Biochemist: What is the target?

Structural biologist: It is a bacterial protein containing a DUF86 domain. The site consists of two helical stretches and the loop between them.

Biochemist: The binder is a nanobody, and both chains are numbered sequentially, with no antibody scheme.

Target: MQRKTAKYLEDIREAAAAIREFVSGRSLADYRCDAMMRSAVERKFEIIGEAVRRIAAHDPETAARIGDQGRIISFRNVLIHGYDLIDDDEVWRVIHDHLPQLESDIGELLSGK

Starting nanobody: QVQLVESGGGLVQAGGSLRLSCAVSGRTSDDYVVGWFRQAPGKEREFVAGIIWMAGLTYVADSAKGRFTISRDNAKNSVYLQMDSLKPEDTALYYCAADSVSAGGSSVKGGNLAYWGQGTQVTVSS

Co-folded model of the target and the binder:
């Protein structure tokens, strides 16, 4: 694993942990009503997507071990372009349905497995 | 260039189901937004549902929520609109539209999309 790749993996782990902290103890109703929380979560997904994109460009063997890399990069692109298809309920589902697998993949890569 | 061909329209009784297909060819990008729109005679075109291909994120308009589901099939390069519990007011010409996510405009619901199909007629009888 390249040294740049390890830095990007750490950035992903830190951003994912921040999302976890932002939504800890919150409901979907809370998420819908808190624009600051939504903006913070979206920014962290943009950071995650950029890091995954850079790994994919420079270390494709490592990127292949991130099972959802295409989804993650696509989501970042949607966020930065400001598409009117962003459904807050769908972002909430991404946090709960897809973030755990990303965290698992990143943890394995950082542990050297 | 990107080409879109809709199919699956037809005549169905109220309460019935149809599945529309949008075959996407000529893709020059890895990621596309694809939307379904409909237009009844004398009415403005309206957004029905949309999907971000790679992210799998979906959005269904309020008038269709709970009744319509959008999905895609990577192997067939196709997007589907599953329409259940159809009502006479769903009668319209249904269009598929798409744009590249990297080049796309900010108003998918408003129909700011580069590529459009010819449409497939859906008629729901009482």
């Amino acid at each position: 694993m390249q040294r740049k790749t390890a830095k990007y993996l750490e950035d992903i782990r830190e951003a994912a942990a921040a999302i976890r902290e932002f939504v800890s103890g919150r409901s979907l109703a809370d998420y819908r009503c808190d624009a600051m929380m939504r903006s913070a979560v979206e920014r962290k997904f943009e950071i995650i997507g950029e890091a995954v994109r850079r790994i994919a460009a420079h270390d494709p063997e490592t990127a292949a071990r991130i099972g959802d890399q295409g989804r993650i990069i696509s989501f970042r692109n949607v966020l930065i372009h400001g598409y009117d298809l962003i459904d807050d309920d769908e972002v909430w589902r991404v946090i709960h349905d897809h973030l755990p697998q990303l965290e698992s993949d990143i943890g394995e890569l950082l542990s050297g497995k | 260039q990107v080409q879109l061909v809709e199919s699956g329209g037809g005549l169905v009784q109220a309460g019935g189901s149809l599945r529309l297909s949008c075959a996407v060819s000529g893709r020059t990008s890895d990621d596309y937004v694809v939307g379904w729109f409909r237009q009844a005679p004398g009415k403005e075109r309206e957004f029905v549902a949309g999907i971000i291909w790679m992210a799998g994120l979906t959005y269904v308009a309020d008038s269709a929520k709970g009744r319509f589901t959008i999905s895609r099939d990577n192997a067939k390069n196709s997007v589907y609109l599953q329409m259940d519990s159809l009502k006479p007011e769903d009668t319209a010409l249904y269009y598929c539209a798409a744009d590249s996510v990297s080049a796309g405009g900010s108003s998918v619901k408003g129909g700011n999309l580069a590529y459009w199909g010819q449409g497939t007629q859906v008629t729901v009888s009482s």

Structural biologist: All the structures and binding outcomes here are computed predictions, not measurements. Each mutant is compared with the parent, the best design so far. Changes are always in the nanobody, and the partners they contact belong to the target.

Biochemist: What does Ser107Tyr do in CDR3?

Structural biologist: Predicted affinity is essentially unchanged, so the parent stays. Tyrosine, like serine, only grazes target Asp84.

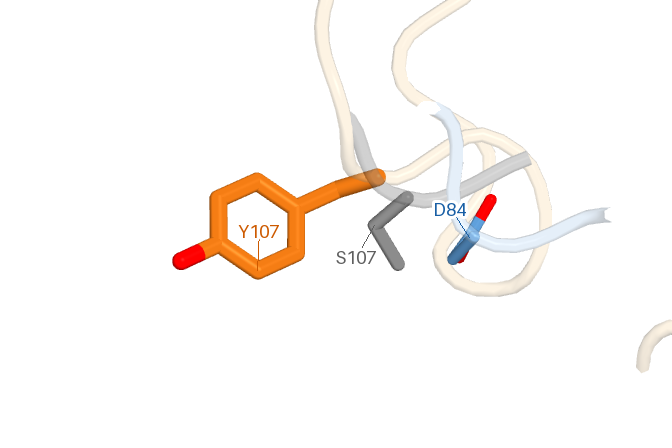
Ser107Tyr beside target Asp84, with the old side chain gray, the new one orange and target residues blue. Dashes in these pictures mark polar contacts in a single prediction; the text goes by what most predictions agree on, which may be fewer bonds.

Biochemist: And Val101Ile/Ser106His/Val108His, all in CDR3?

Structural biologist: Predicted affinity decreases, and these are dropped. The histidines add hydrogen bonds to target Tyr83 and Asp84. But Ile101 shifts to Val78 and His81, giving up valine's packing on Asn77 and Tyr83 and its backbone bond to Tyr83. Nanobody Val33 also replaces Phe47 against Leu85. The new bonds may not repay that rearrangement.

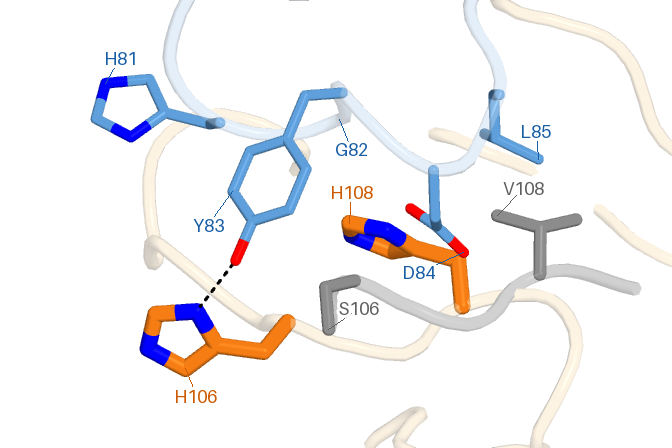
Val108His and Ser106His with target His81, Gly82, Tyr83, Asp84 and Leu85.

Biochemist: What about Thr58Arg in CDR2?

Structural biologist: The predicted effect is positive, making this the parent. Threonine hardly reaches target Glu90, whereas arginine packs against it, forms a salt bridge and adds a backbone hydrogen bond. That apparently outweighs the like charge of target Arg93 nearby.

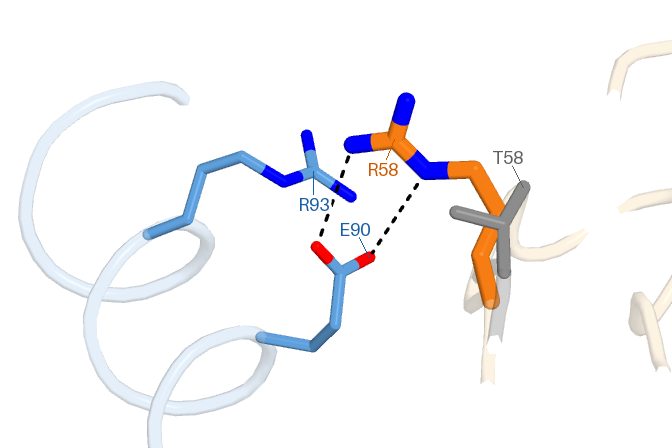
Thr58Arg with target Glu90 and Arg93.

Biochemist: How does Ser100Arg fare in CDR3?

Structural biologist: It is neutral in the prediction and is not kept. Both residues make a backbone hydrogen bond to target Tyr83, and the longer side chain finds no partner.

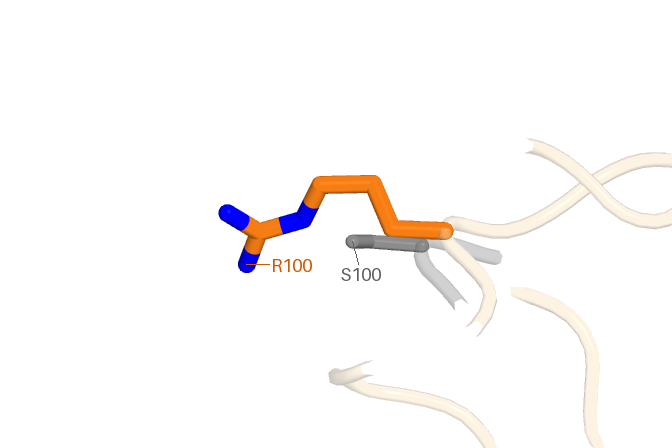
Ser100Arg, with no target residue close enough to be drawn.

Biochemist: Next is Ile52Phe/Met54Leu/Ser107Arg, spanning CDR2 and CDR3.

Structural biologist: Predicted affinity increases, and all three carry forward. Phe52 keeps isoleucine's contact with target Val78 and extends to Gly82 and Leu85. Position 54 moves from Gly70 to Ser74, while Arg107 loses serine's hydrogen bond to Asp84. Nanobody Leu57 and Val101 close in on Val78, although Ser100 and Val101 release Tyr83. Fuller hydrophobic packing plausibly explains the gain, but no single change can take the credit.

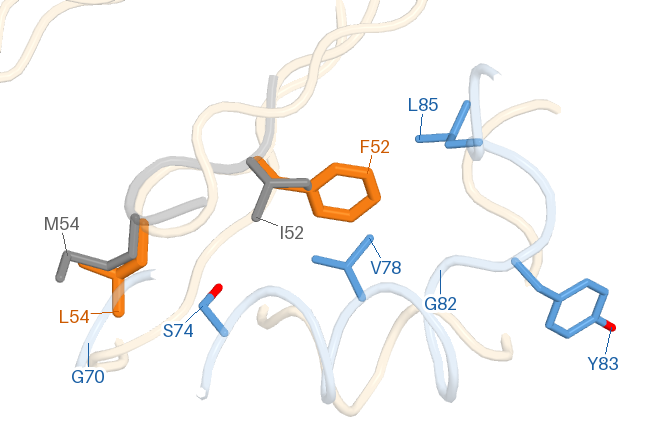
Ile52Phe and Met54Leu with target Gly70, Ser74, Val78, Gly82, Tyr83 and Leu85.

Biochemist: What happens with Ala55Ser in CDR2?

Structural biologist: Predicted affinity decreases sharply, so alanine stays. Serine retains the backbone bonds to target Arg71 and Ser74 and packs on Phe75 as well as Ser74. Elsewhere, nanobody Phe52 trades Gly82 for Tyr83, and Val101 leaves Val78. Perhaps this snug spot cannot accommodate a hydroxyl without disturbing the fit.

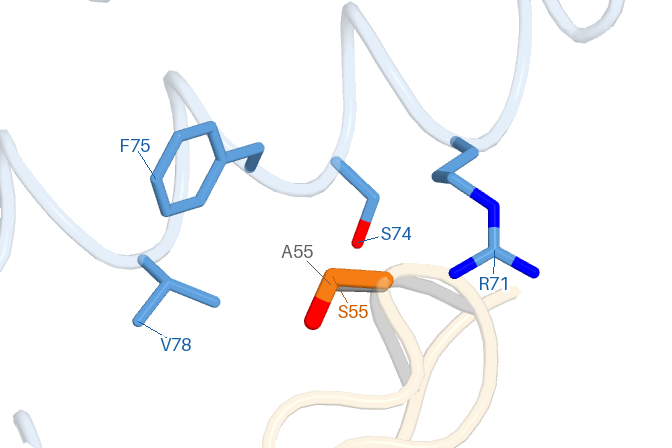
Ala55Ser with target Arg71, Ser74, Phe75 and Val78.

Biochemist: And Leu57Phe/Val101Asp/Lys109Arg, across CDR2 and CDR3?

Structural biologist: The predicted effect is strongly negative, and the parent stands. Phe57 adds target Glu90 to leucine's contacts with Phe75 and Val78, and Arg109 gains a salt bridge to Asp84. Asp101, however, loses valine's packing on Asn77 and Val78, and nanobody Asp31 loses its bond to Ser74. A charge may suit position 101 poorly, but this mutant cannot separate the causes.

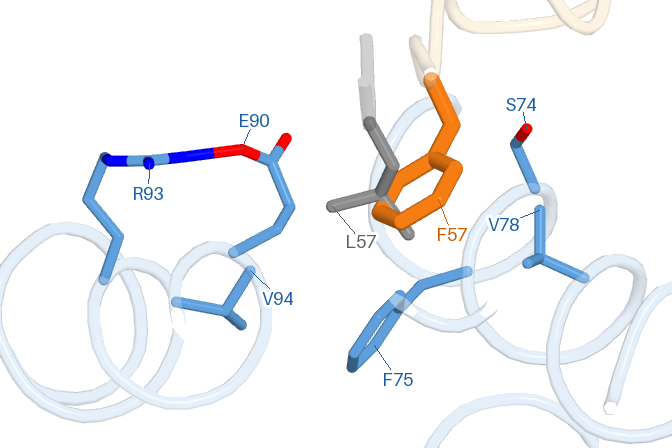
Leu57Phe with target Ser74, Phe75, Val78, Glu90, Arg93 and Val94.

Biochemist: What does Arg58Lys do in CDR2?

Structural biologist: Predicted affinity holds about level, and arginine remains. Lysine keeps the backbone bond to target Glu90 but loses the packing and salt bridge, along with the close approach to Arg93. So the salt bridge seems dispensable, or its loss is offset by less repulsion.

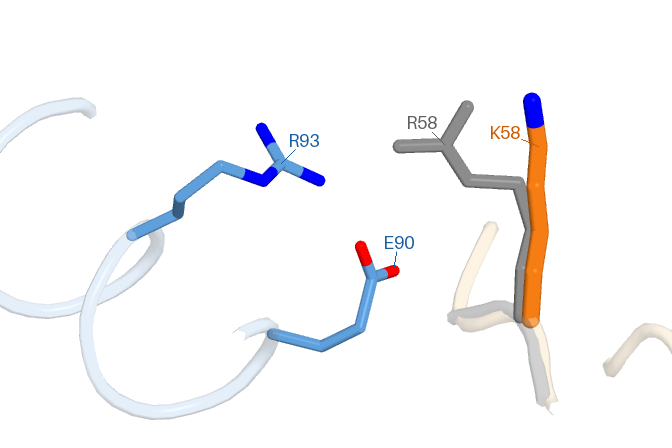
Arg58Lys with target Glu90 and Arg93.

Biochemist: How about Trp53Thr, also in CDR2?

Structural biologist: Predicted affinity increases, giving a new parent. Neither residue touches the target consistently, so contacts do not explain it. An effect on the loop's shape is possible, but that is conjecture.

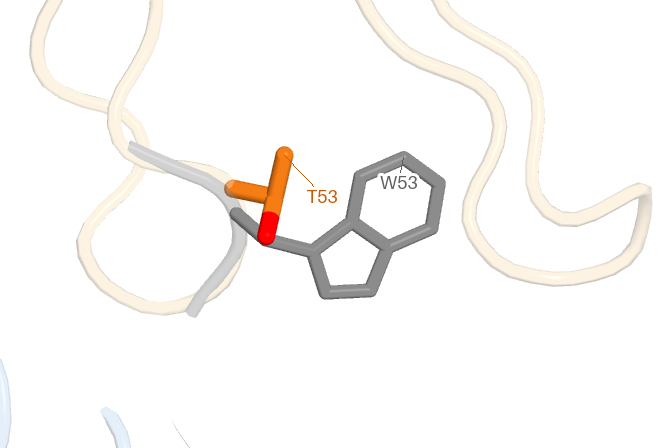
Trp53Thr, with no target residue near enough to be drawn.

Biochemist: What of Phe52Tyr/Gly56Asn/Val108Ile, in CDR2 and CDR3?

Structural biologist: The predicted effect is negative, so none is kept. Tyr52 preserves the ring's packing and hydrogen bonds to the backbone of target Gly82. Asn56 makes a backbone bond to Arg93, which glycine only brushes, and Ile108 adds one to Asp84 while staying on Leu85. Meanwhile nanobody Ser102 and Ser106 lose hold of His81, which may cost more than the new bonds provide.

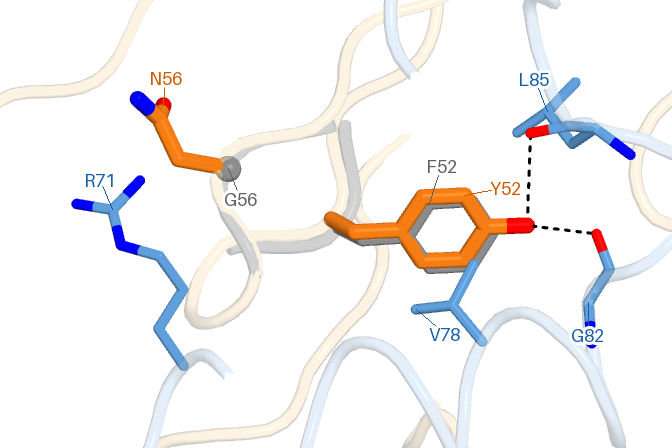
Phe52Tyr and Gly56Asn with target Arg71, Val78, Gly82 and Leu85.

Biochemist: And Leu54Phe in CDR2?

Structural biologist: There is a large decrease in predicted affinity, and leucine stays. Leucine rests on target Ser74, whereas the ring only skims Ser74 and Arg71. Nanobody Arg58 and Ser106 lose their backbone bonds to Glu90 and His81, despite a new salt bridge from nanobody Lys65 to Asp87. The ring probably fits badly enough to shift the binder.

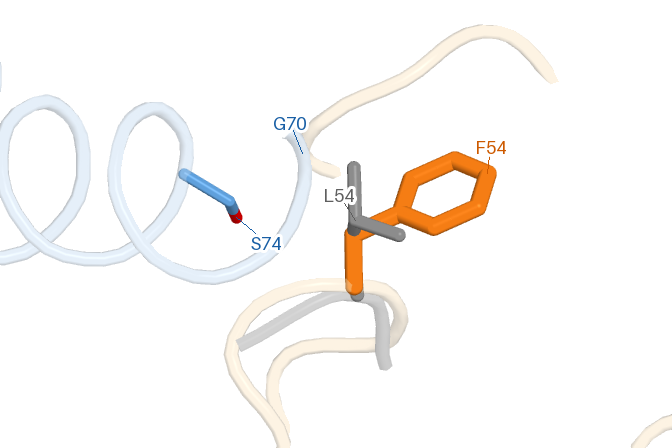
Leu54Phe with target Gly70 and Ser74.

Biochemist: What does Lys109Asn do in CDR3?

Structural biologist: Predicted affinity decreases, so lysine is retained. Lysine hydrogen bonds to the backbone of target Asp84 and lies against Leu85. The shorter asparagine has a backbone bond to Asp84 but misses Leu85, and CDR3 loses contacts with His81 and Tyr83. Lysine's long hydrocarbon stem may help seat the loop.

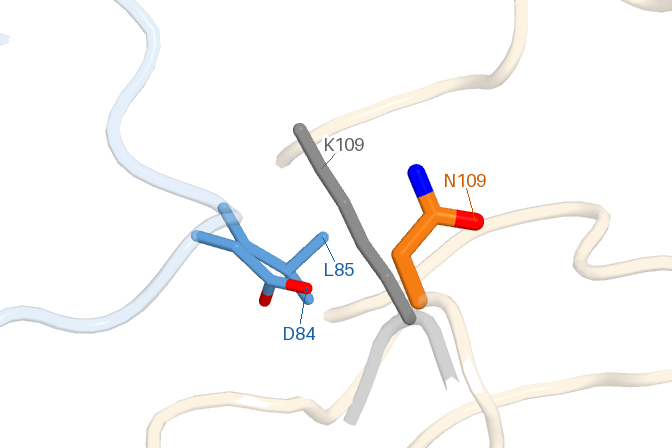
Lys109Asn with target Asp84 and Leu85.

Biochemist: How does Leu54Val/Leu57Gly/Val101Ala fare, in CDR2 and CDR3?

Structural biologist: Its predicted effect is strongly negative, and it is dropped. The model cannot place it reliably, so its contacts are unknown. In the parent, these side chains cover target Ser74, Phe75, Asn77, Val78 and Glu90. Shrinking them together presumably removes too much packing.

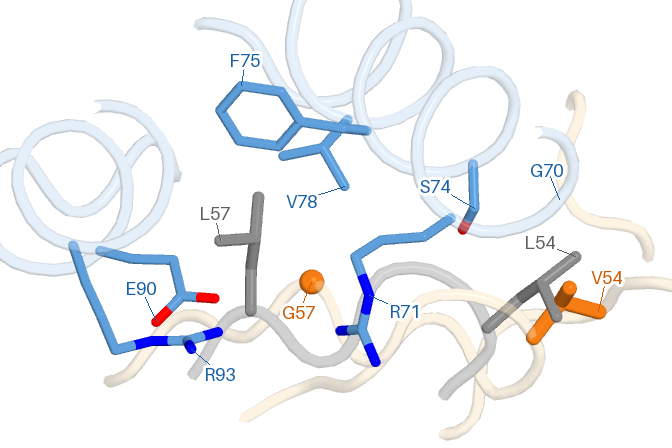
Leu57Gly and Leu54Val with target Gly70, Arg71, Ser74, Phe75, Val78, Glu90 and Arg93.

Biochemist: What about Gly56Arg in CDR2?

Structural biologist: Predicted affinity decreases, leaving the parent in place. Glycine sits lightly by target Glu90 and Arg93. Arginine forms a salt bridge with Asp68 but presses against the like-charged Arg71, and nanobody Leu57 comes off Val78 and Glu90. Since the mutant carrying Asn56 also falls short, the loop may prefer glycine's small size and flexibility.

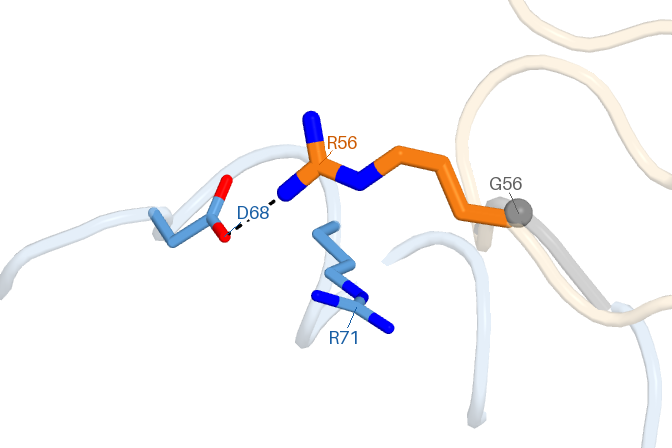
Gly56Arg with target Asp68 and Arg71.

Biochemist: And Ala55Ser on the current parent?

Structural biologist: Again the predicted effect is strongly negative, and alanine stays. Serine keeps alanine's contacts with target Ser74 and adds a backbone bond to Arg71, but nanobody Asp31 loses Asn77 and CDR3 slips off His81. Local contacts again survive while others shift, consistent with a spot that has little room to spare.

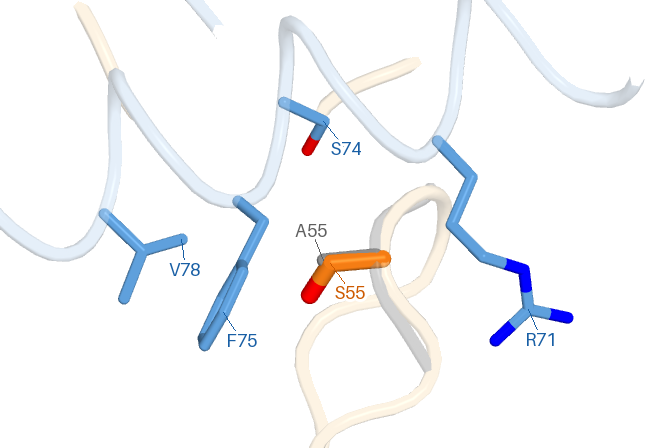
Ala55Ser with target Arg71, Ser74, Phe75 and Val78.

Biochemist: What does Leu57Phe do alone?

Structural biologist: Predicted affinity decreases steeply, so leucine remains. The ring keeps target Phe75 and Glu90 but exchanges Val78 for Val91, and nanobody Arg58 loses its backbone bond and packing with Glu90. The extra bulk probably displaces that neighbour. It may also account for some of the earlier loss with Leu57Phe/Val101Asp/Lys109Arg.

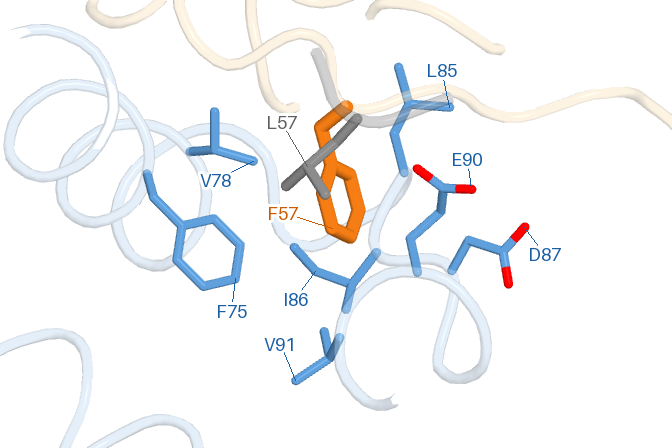
Leu57Phe with target Phe75, Val78, Leu85, Ile86, Asp87, Glu90 and Val91.

Biochemist: And Arg58Tyr/Ser102Ala/Gly105Asp, in CDR2 and CDR3?

Structural biologist: The predicted effect is negative, and the parent is kept. Tyr58 packs on target Glu90 and hydrogen bonds to it, but lacks the salt bridge and the backbone bond. Ala102 loosens serine's contact with His81, Asp105 stays as peripheral as glycine, and nanobody Leu57 leaves Val78. Any of these could contribute.

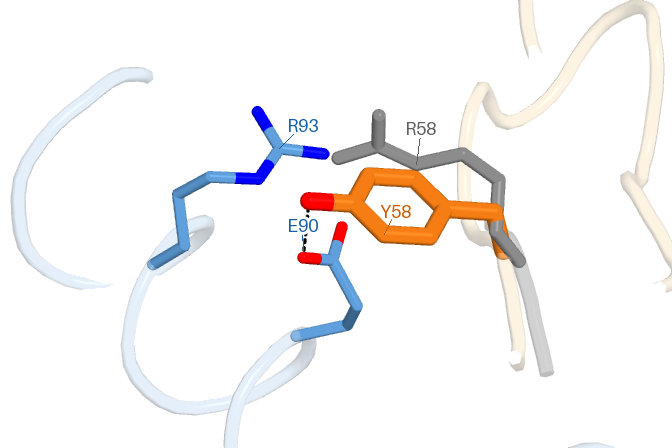
Arg58Tyr with target Glu90 and Arg93.

Biochemist: Which design comes out best overall?

Structural biologist: The one carrying Ile52Phe/Trp53Thr/Met54Leu/Thr58Arg/Ser107Arg. Its predicted affinity is far above the starting design's, and its interface is modelled with confidence.

Final nanobody: QVQLVESGGGLVQAGGSLRLSCAVSGRTSDDYVVGWFRQAPGKEREFVAGIFTLAGLRYVADSAKGRFTISRDNAKNSVYLQMDSLKPEDTALYYCAADSVSAGGSRVKGGNLAYWGQGTQVTVSS

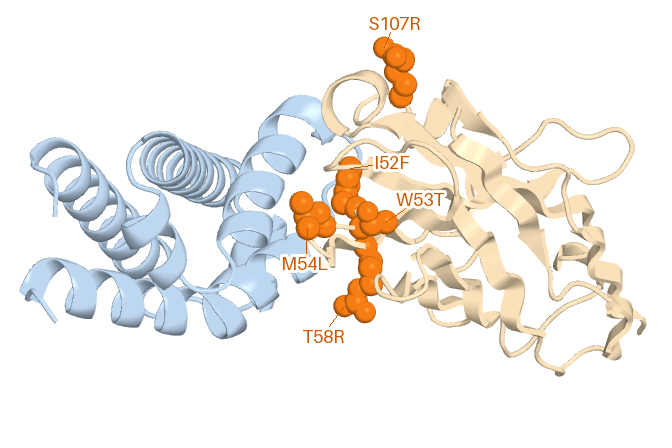
The whole final complex, with the target pale blue, the nanobody pale orange and side chains that differ from the start as orange spheres.

Biochemist: So what does this target want from a binder?

Structural biologist: The predictions favor closely fitted hydrophobic packing, mainly from CDR2. Phe52 covers target Val78, Gly82 and Leu85, Leu54 and a small Ala55 sit on Ser74, and Leu57 meets Phe75, Val78 and Glu90. They also favor arginine or lysine at 58 beside target Glu90, glycine at 56, and threonine over tryptophan at 53.

In CDR3, the favored design has Val101 on target Asn77 and Val78, Ser102 and Ser106 at His81, and a long Lys109 at Asp84 and Leu85. Nanobody Phe47, Tyr59 and Val108 also pack on Leu85, while Asp31 hydrogen bonds to Ser74 and Asn77.

The predictions argue against phenylalanine at 54 or 57, serine at 55, arginine at 56, asparagine at 109, and shrinking 54, 57 and 101 together. An added hydrogen bond or salt bridge is not expected to help when it comes at the cost of the surrounding fit.